# Mutation by mutation: a nanobody against a ferredoxin-type domain

The target is a 2Fe-2S ferredoxin-type domain-containing protein from Aliivibrio; domains of this kind hold an iron–sulfur cluster and carry electrons. The binder is a nanobody.

Target sequence: MANLEIDMEKNQFLHEIETKESSNIPYGCRKGVCGQCVVELNDHHNVLKPKTEDEKIILSVIGRNKENHRLACTCESIKSGKIFIDLI

Starting nanobody: QVQLQESGGGLVQAGGSLRLSCAASGNIDSMNSMGWYRQAPGKEREFVAAILKNGNTYYADSVKGRFTISRDNAKNTVYLQMNSLKPEDTAVYYCASDINEYWGQGTQVTVSS

Predicted complex (target, then binder):
Amino acid sequence: MANLEIDMEKNQFLHEIETKESSNIPYGCRKGVCGQCVVELNDHHNVLKPKTEDEKIILSVIGRNKENHRLACTCESIKSGKIFIDLI
Amino acid sequence: QVQLQESGGGLVQAGGSLRLSCAASGNIDSMNSMGWYRQAPGKEREFVAAILKNGNTYYADSVKGRFTISRDNAKNTVYLQMNSLKPEDTAVYYCASDINEYWGQGTQVTVSS
């Protein structure tokens, strides 16, 4: 289990970030439908847009129903800031 | 408690079309998503297309505009219409329900140049 710190710019998708830390995120389809990129994500500074209904459907399918469970490839920032990711 | 049965694979010339079918049976009322994945020899299985229970569809970039996923609820069947086929589409195609929870035996698609 790894703890990643990711700096985001405003209006940026998480999957667009190509740093050594972000390379640990297990991307798959990059469409938010395969479930491979699921992470625990701590966004206490409201950097990211909330989950869409489709993201919630996929998270439910894979049994990842906690509030901090996110599909990393769907995450888009609404402001600049830092988020923290725990790989599952 | 879901069974999936693929059909419709075969040999086709580049530029041709095939329609894959995936018939579902069992406890299908609990299914939230259905999709197609493919695996070529020596490669990892990759996502092709998905249709969610709300009707929204998603496609891998490599197939978008050429493949169409659809569902016939009366027949409990999901289809993959594959047009403008290319040799790189050659693979075993798997139907899957709820991502990796249930999936079928696979059907071979071979596209010759």

Residues are numbered sequentially along each chain, not by an antibody scheme. No binding data were collected: every structure and every outcome below is computed by a prediction model, not measured.

The site on the target combines a loop (Cys29, Lys31, Val33, Cys34, Gly35) with helical residues (Glu53, Asp54, Ile57, Ile58, Val61, Ile62). It is greasy in the middle, with acids at Glu53 and Asp54 and a base at Lys31.

In the starting model, the nanobody's CDR2 does most of the work. Asn54, Asn56 and Tyr58 each hydrogen-bond to the target's Asp54, Leu52 lies against that same residue, Lys53 rests on Ile57, and Ala50 meets Val33. From CDR3, Ile99 reaches Cys34 and Val61, and Asp98 also touches Val61, as does Asn32 of CDR1. Two framework residues help: Phe47 covers Cys29, Lys31 and Val33, while Asp61 forms a salt bridge with Lys31.

Each trial below is compared with the best design so far, the template.

## Trial 1: S33N

Ser33 sits in CDR1 and had no steady contact with the target. The mutation swapped it for asparagine, which is larger but still polar. Predicted binding was far weaker, and the template stayed as it was. The model gave no dependable placement for Asn33. The contacts don't explain the drop; the extra bulk may be poorly tolerated here.

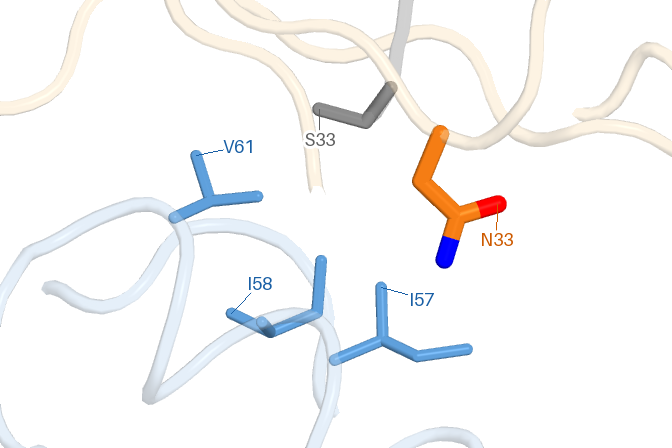
Close-up of S33N, with the old side chain in gray, the new one in orange and the target's Ile57, Ile58 and Val61 in blue. Here and below, any dashes link polar atoms that lie close in one sampled model; a bond that most other predictions lack is treated as absent in the text.

## Trial 2: Y58F/I99E

Two mutations came together. Y58F removed the hydroxyl from a CDR2 tyrosine that touched Val33 and Asp54 and hydrogen-bonded to Asp54. I99E put an acid where a CDR3 isoleucine had met Cys34 and Val61. The pair was predicted to impair binding severely, so the template was kept. Neither new residue was placed with confidence. A charge among greasy target residues is a plausible problem, but the trial cannot separate the two changes.

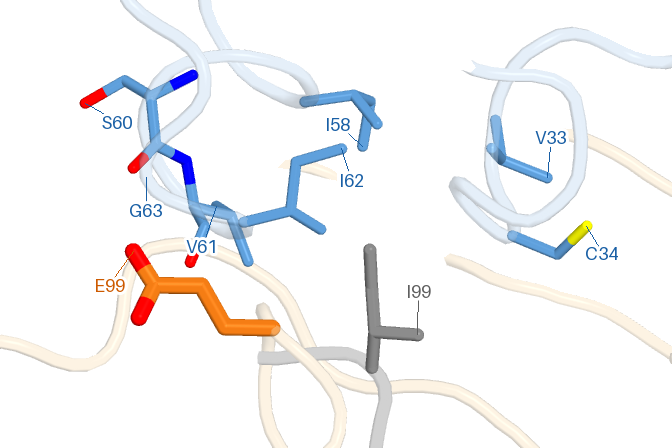
Close-up of I99E, laid onto the earlier design's pose, near the target's Val33, Cys34, Ile58 and Val61.

## Trial 3: Y58W

Here Tyr58, with its contacts to Val33 and Asp54 and its hydrogen bond to Asp54, became tryptophan: still aromatic, but bulkier. By the model, the variant was much less likely to bind, and the template did not change. The new side chain had no reliable pose. Its larger ring system may simply not fit the space that tyrosine fills.

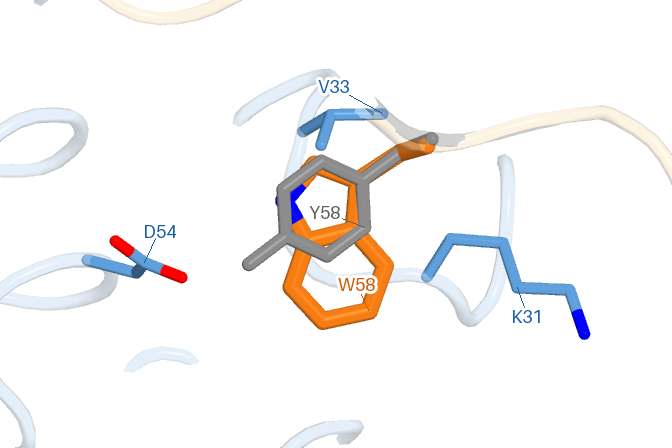
Close-up of Y58W beside the target's Lys31, Val33 and Asp54.

## Trial 4: Y58R

The same tyrosine was replaced by arginine, which could in principle pair with the acidic Asp54. Predicted affinity fell a long way, leaving the template in place. Arg58 could not be positioned confidently. Any attraction to Asp54 evidently did not make up for the lost aromatic ring, and the nearby Lys31 may repel a second positive charge.

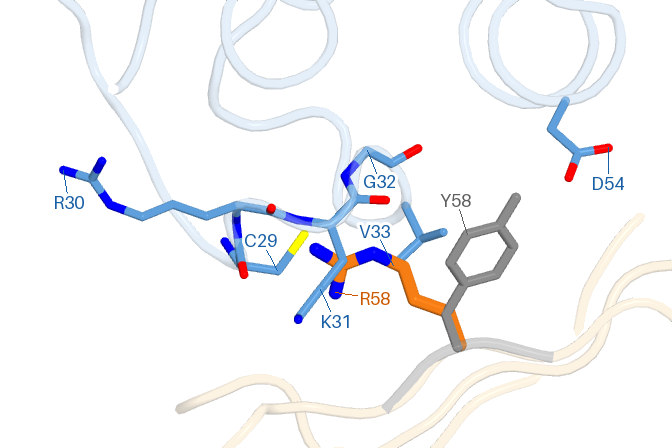
Close-up of Y58R, laid onto the earlier design's pose, near the target's Lys31, Val33 and Asp54.

## Trial 5: N56L

Asn56 in CDR2 lay against Asp54 and hydrogen-bonded to it. Leucine is similar in size but has no polar group. The variant was predicted to bind far more weakly, and the template carried on unchanged. Leu56 had no trustworthy position in the model. The likely reason is that leucine cannot hydrogen-bond through its side chain to the charged Asp54.

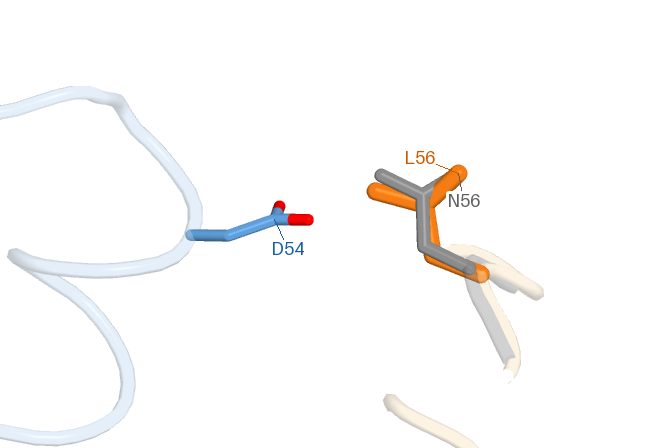
Close-up of N56L, laid onto the earlier design's pose, beside the target's Asp54.

## Trial 6: N56G/I99A

This pair trimmed two side chains. N56G removed the one that held Asp54, and I99A shortened the isoleucine that met Cys34 and Val61. Predicted binding was much weaker, so the template stood. The model was unsure where either residue belonged. Both changes take away contact surface, and how much each one cost is unknown.

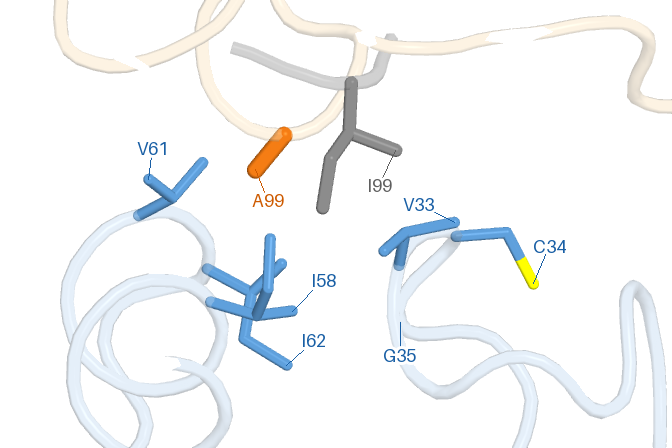
Close-up of I99A, laid onto the earlier design's pose, near the target's Val33, Cys34, Ile58 and Val61.

## Trial 7: N32V/Y59D

Asn32 of CDR1 touched Val61, and N32V made it greasy. Tyr59 in CDR2 only grazed Lys31, and Y59D made it acidic. Predicted affinity was about the same, and the template was retained. Val32 gained contact with Ile57 while keeping Val61, but Lys53 lost its own contact with Ile57. Asp59 still only skimmed Lys31. The gain and the loss may roughly cancel.

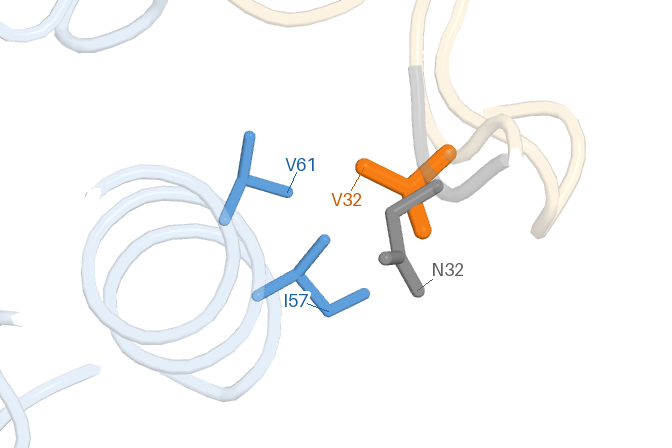
Close-up of N32V beside the target's Ile57 and Val61.

## Trial 8: L52M/Y59P

Leu52 of CDR2 lay against Asp54, and L52M gave it a longer, more flexible side chain. Y59P replaced the tyrosine at the edge near Lys31. The model saw little difference in binding, and the template stayed. Met52 reached Ile57 and Ile58 as well as Asp54, while Lys53 gave up Ile57. Pro59 remained peripheral. As the new contacts came with a loss next door, a level result is unsurprising.

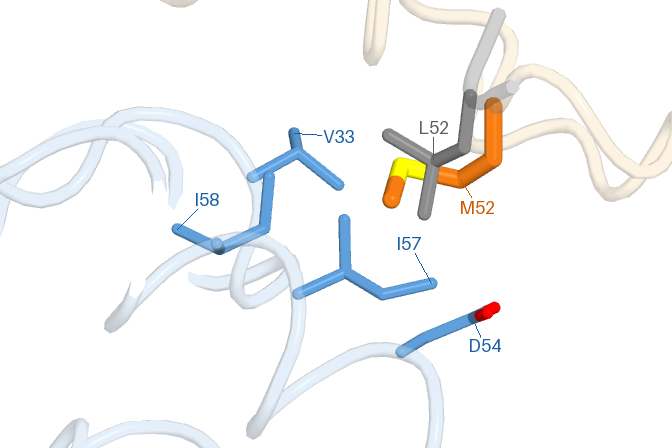
Close-up of L52M near the target's Val33, Asp54, Ile57 and Ile58.

## Trial 9: Y58D

Tyr58, in contact with Val33 and Asp54 and hydrogen-bonded to the latter, was changed to aspartate, a small acid. The mutation was predicted to impair binding badly, and the template was not replaced. No confident position emerged for Asp58. A negative charge facing the target's own Asp54 would be expected to repel it.

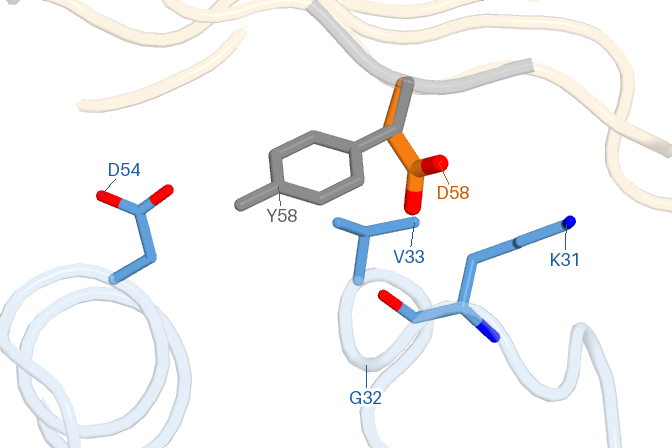
Close-up of Y58D, laid onto the earlier design's pose, near the target's Lys31, Gly32, Val33 and Asp54.

## Trial 10: D98N

Asp98 in CDR3 touched Val61. Asparagine has nearly the same size and shape but no charge. Predicted affinity rose, and D98N was carried forward into a new template. Asn98 kept the contact with Val61, so the contact list does not account for the gain. Removing a negative charge beside a greasy residue, on a surface that also bears acids, is a reasonable explanation.

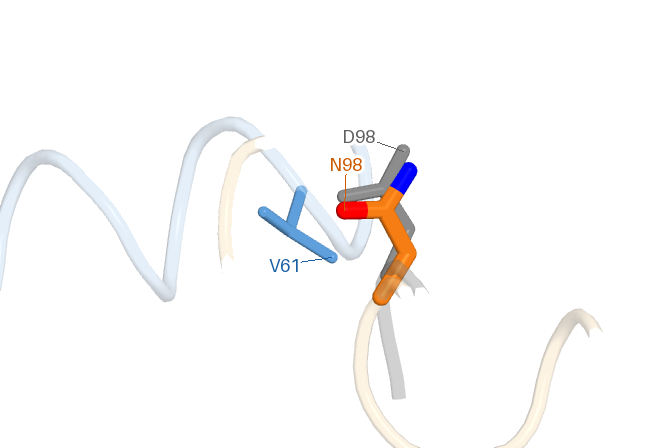
Close-up of D98N beside the target's Val61.

## Trial 11: I99T

Ile99, which met Cys34 and Val61, became threonine, a smaller and partly polar residue. Predicted binding was plainly weaker, and the template with Asn98 remained. Thr99 still touched Cys34 and now met Ile58 and Ile62, but no longer Val61. Its hydroxyl probably suits these greasy neighbors less well than isoleucine's all-carbon side chain.

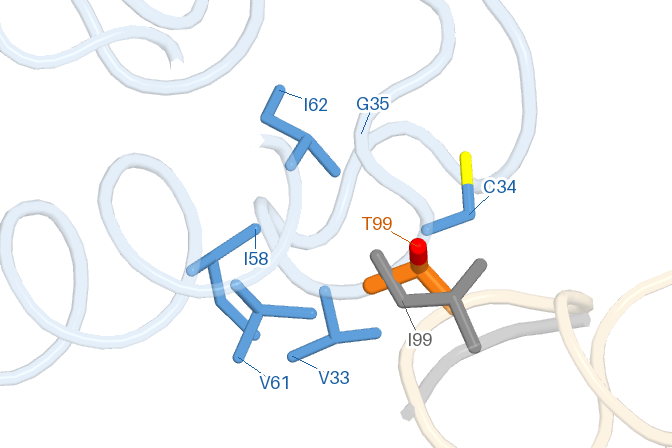
Close-up of I99T near the target's Val33, Cys34, Ile58, Val61 and Ile62.

## Trial 12: N98Q

Asn98, in contact with Val61, was lengthened to glutamine, which carries the same amide group on a longer side chain. By the model, the variant was far less likely to bind, so Asn98 stayed. Gln98 had no settled pose. Since the chemistry is so alike, the extra length is the likeliest culprit.

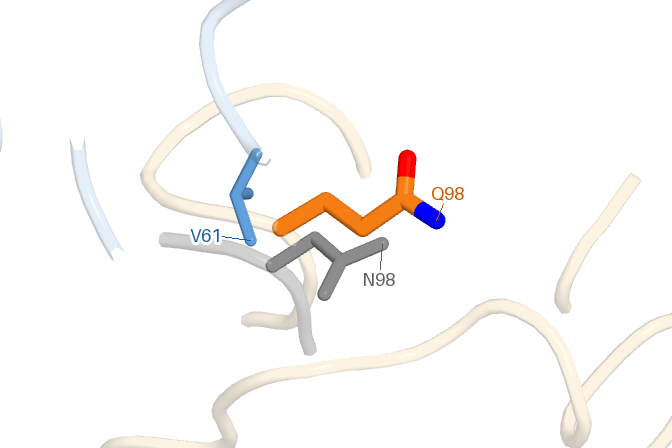
Close-up of N98Q beside the target's Val61.

## Trial 13: Y58D

This mutation was tried on the earlier template too, but now Asn98 was in the background. Tyr58 still met Val33 and Asp54 and kept its hydrogen bond to Asp54. Predicted affinity dropped steeply, and the template held. Asp58 was not confidently placed. Removing the charge at position 98 did not make an acid acceptable at 58, which fits repulsion from Asp54 itself.

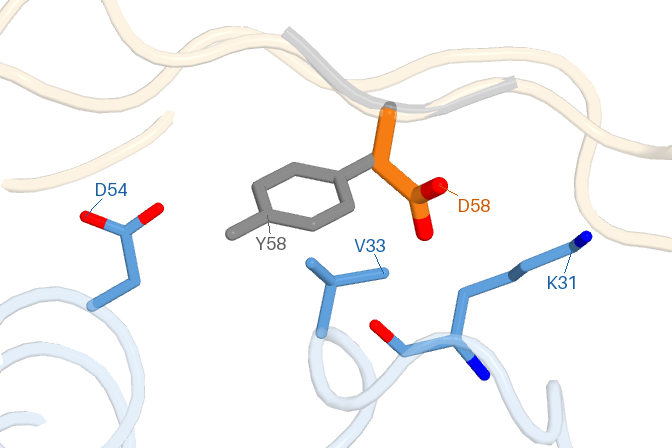
Close-up of Y58D, laid onto the earlier design's pose, near the target's Lys31, Val33 and Asp54.

## Trial 14: L52F

Leu52, resting on Asp54, was replaced by phenylalanine, also greasy but with a bulky, rigid ring. The variant was predicted to bind far more weakly, and Leu52 was kept. The model found no convincing position for Phe52. The ring is probably too large for this spot.

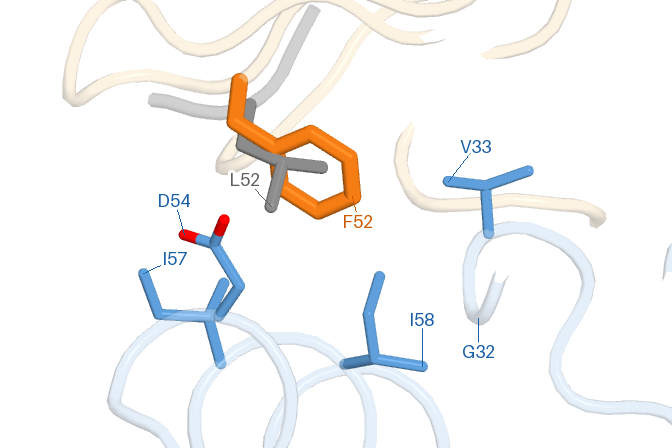
Close-up of L52F near the target's Val33, Asp54, Ile57 and Ile58.

## Trial 15: N54T/Y59W

Asn54 of CDR2 hydrogen-bonded to Asp54 and touched Ile57; N54T made it a compact residue with a hydroxyl and a methyl group. Y59W enlarged the tyrosine that grazed Lys31. The pair was predicted to improve binding, and both mutations entered the template. Thr54 kept its hydrogen bond to Asp54 and exchanged Ile57 for contact with Glu53 and Asp54, while Trp59 still barely met Lys31. The visible change is at position 54, but the trial does not divide the credit.

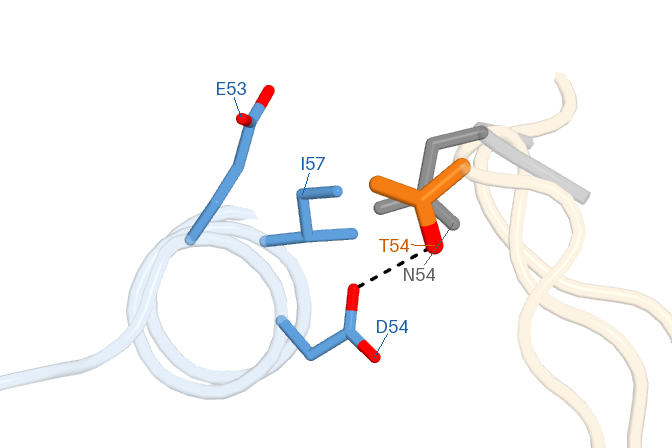
Close-up of N54T near the target's Glu53, Asp54 and Ile57.

## Trial 16: L52H

In the new template, Leu52 touched both Asp54 and Ile58. Histidine brought a polar ring in its place. Predicted binding was much weaker, and the template was unchanged. His52 was left without a dependable pose. A polar ring is likely a poor match for a position beside Ile58.

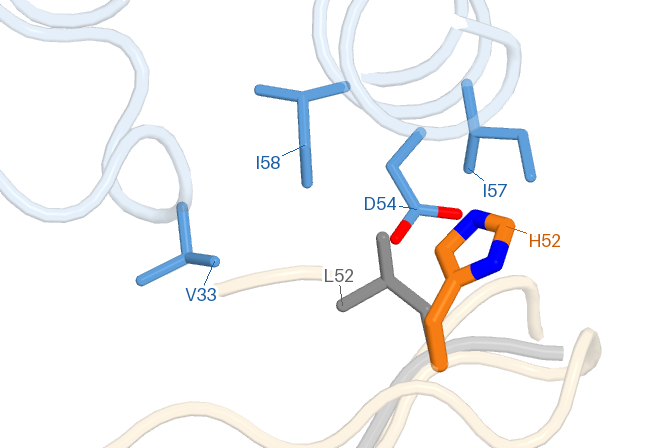
Close-up of L52H, laid onto the earlier design's pose, near the target's Val33, Asp54, Ile57 and Ile58.

## Trial 17: L52I

The same leucine, against Asp54 and Ile58, became isoleucine, equal in size but branched differently. Predicted affinity barely moved, and Leu52 was retained. Ile52 kept both contacts and added Ile57. With size and greasiness preserved, a near-neutral result makes sense.

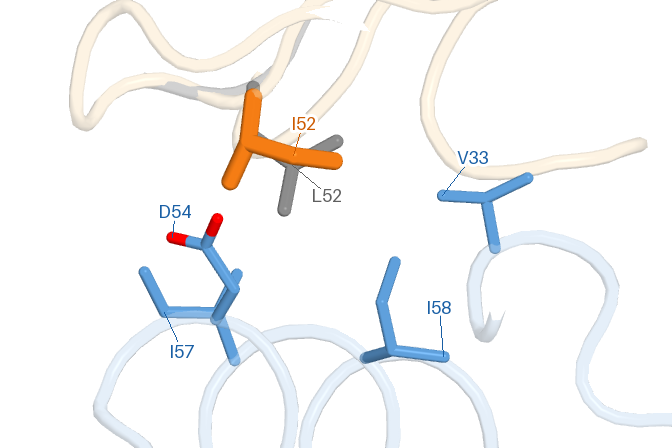
Close-up of L52I near the target's Val33, Asp54, Ile57 and Ile58.

## Trial 18: L52Q/I99L

L52Q put a polar amide where leucine had met Asp54 and Ile58. I99L reshaped the greasy side chain that met Cys34 and Val61. Together they were predicted to weaken binding greatly, and neither was kept. Both new residues lacked a confident placement. Polarity at 52 may be to blame, but a contribution from Leu99 cannot be excluded.

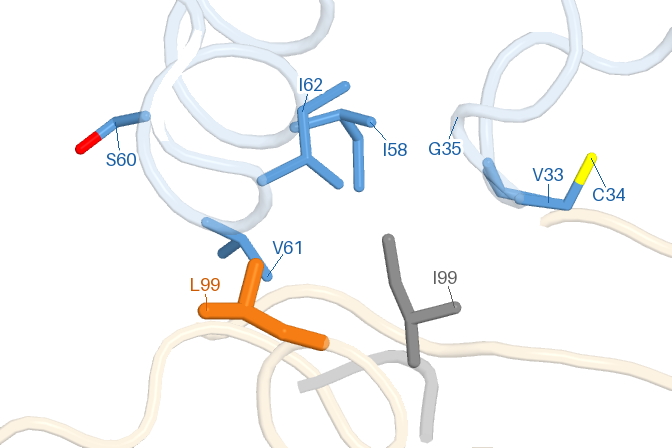
Close-up of I99L, laid onto the earlier design's pose, near the target's Val33, Cys34, Ile58 and Val61.

## Trial 19: K53F

Lys53 of CDR2 rested on Ile57. Phenylalanine exchanged its positive charge for an aromatic ring. The model predicted far weaker binding, and Lys53 stayed. Phe53 still met Ile57, but the neighboring Thr54 lost its contacts with Glu53 and Asp54. Losing a positive charge near those two acids may also have hurt.

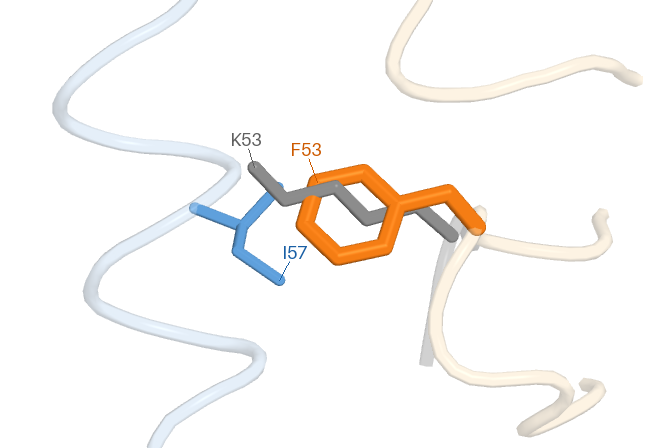
Close-up of K53F beside the target's Ile57.

## The best design

The overall best is the template from trial 15, which carries D98N, N54T and Y59W. Its predicted binding is far stronger than the starting design's, though the model is only moderately confident in the interface.

Best nanobody: QVQLQESGGGLVQAGGSLRLSCAASGNIDSMNSMGWYRQAPGKEREFVAAILKTGNTYWADSVKGRFTISRDNAKNTVYLQMNSLKPEDTAVYYCASNINEYWGQGTQVTVSS

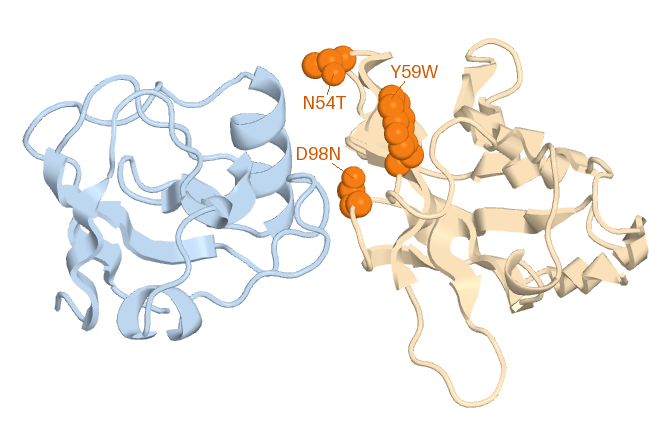
The whole final complex, with the target in pale blue, the binder in pale orange and the side chains that differ from the start as orange spheres.

## What this target wants from a binder

The predictions favor a CDR2 that engages the target's Asp54 with neutral, hydrogen-bonding side chains. Tyrosine is the one to keep at 58: tryptophan, arginine and aspartate each fared far worse alone, while phenylalanine was tested only alongside I99E. Asparagine suits 56, where leucine failed by itself. Threonine at 54 looks promising, but it arrived with Y59W.

Position 52 calls for a flexible or branched greasy side chain. Leucine and isoleucine score alike, and methionine held level in a pair; aromatic rings are best avoided, and glutamine is doubtful. Lysine is favored over phenylalanine at 53, near the acids.

In CDR3, position 98 wants a short, neutral residue: asparagine beat aspartate, and glutamine was far worse. Isoleucine is the safest choice at 99, facing Cys34 and Val61. Threonine weakened predicted binding there, while alanine, leucine and glutamate were seen only in losing pairs.

Serine is best left alone at 33, even without a steady contact. Position 59, at the rim, seems more tolerant, though it was only ever changed in pairs. Phe47, Ala50 and Asp61 contact the target throughout but were never varied, so their importance remains an assumption.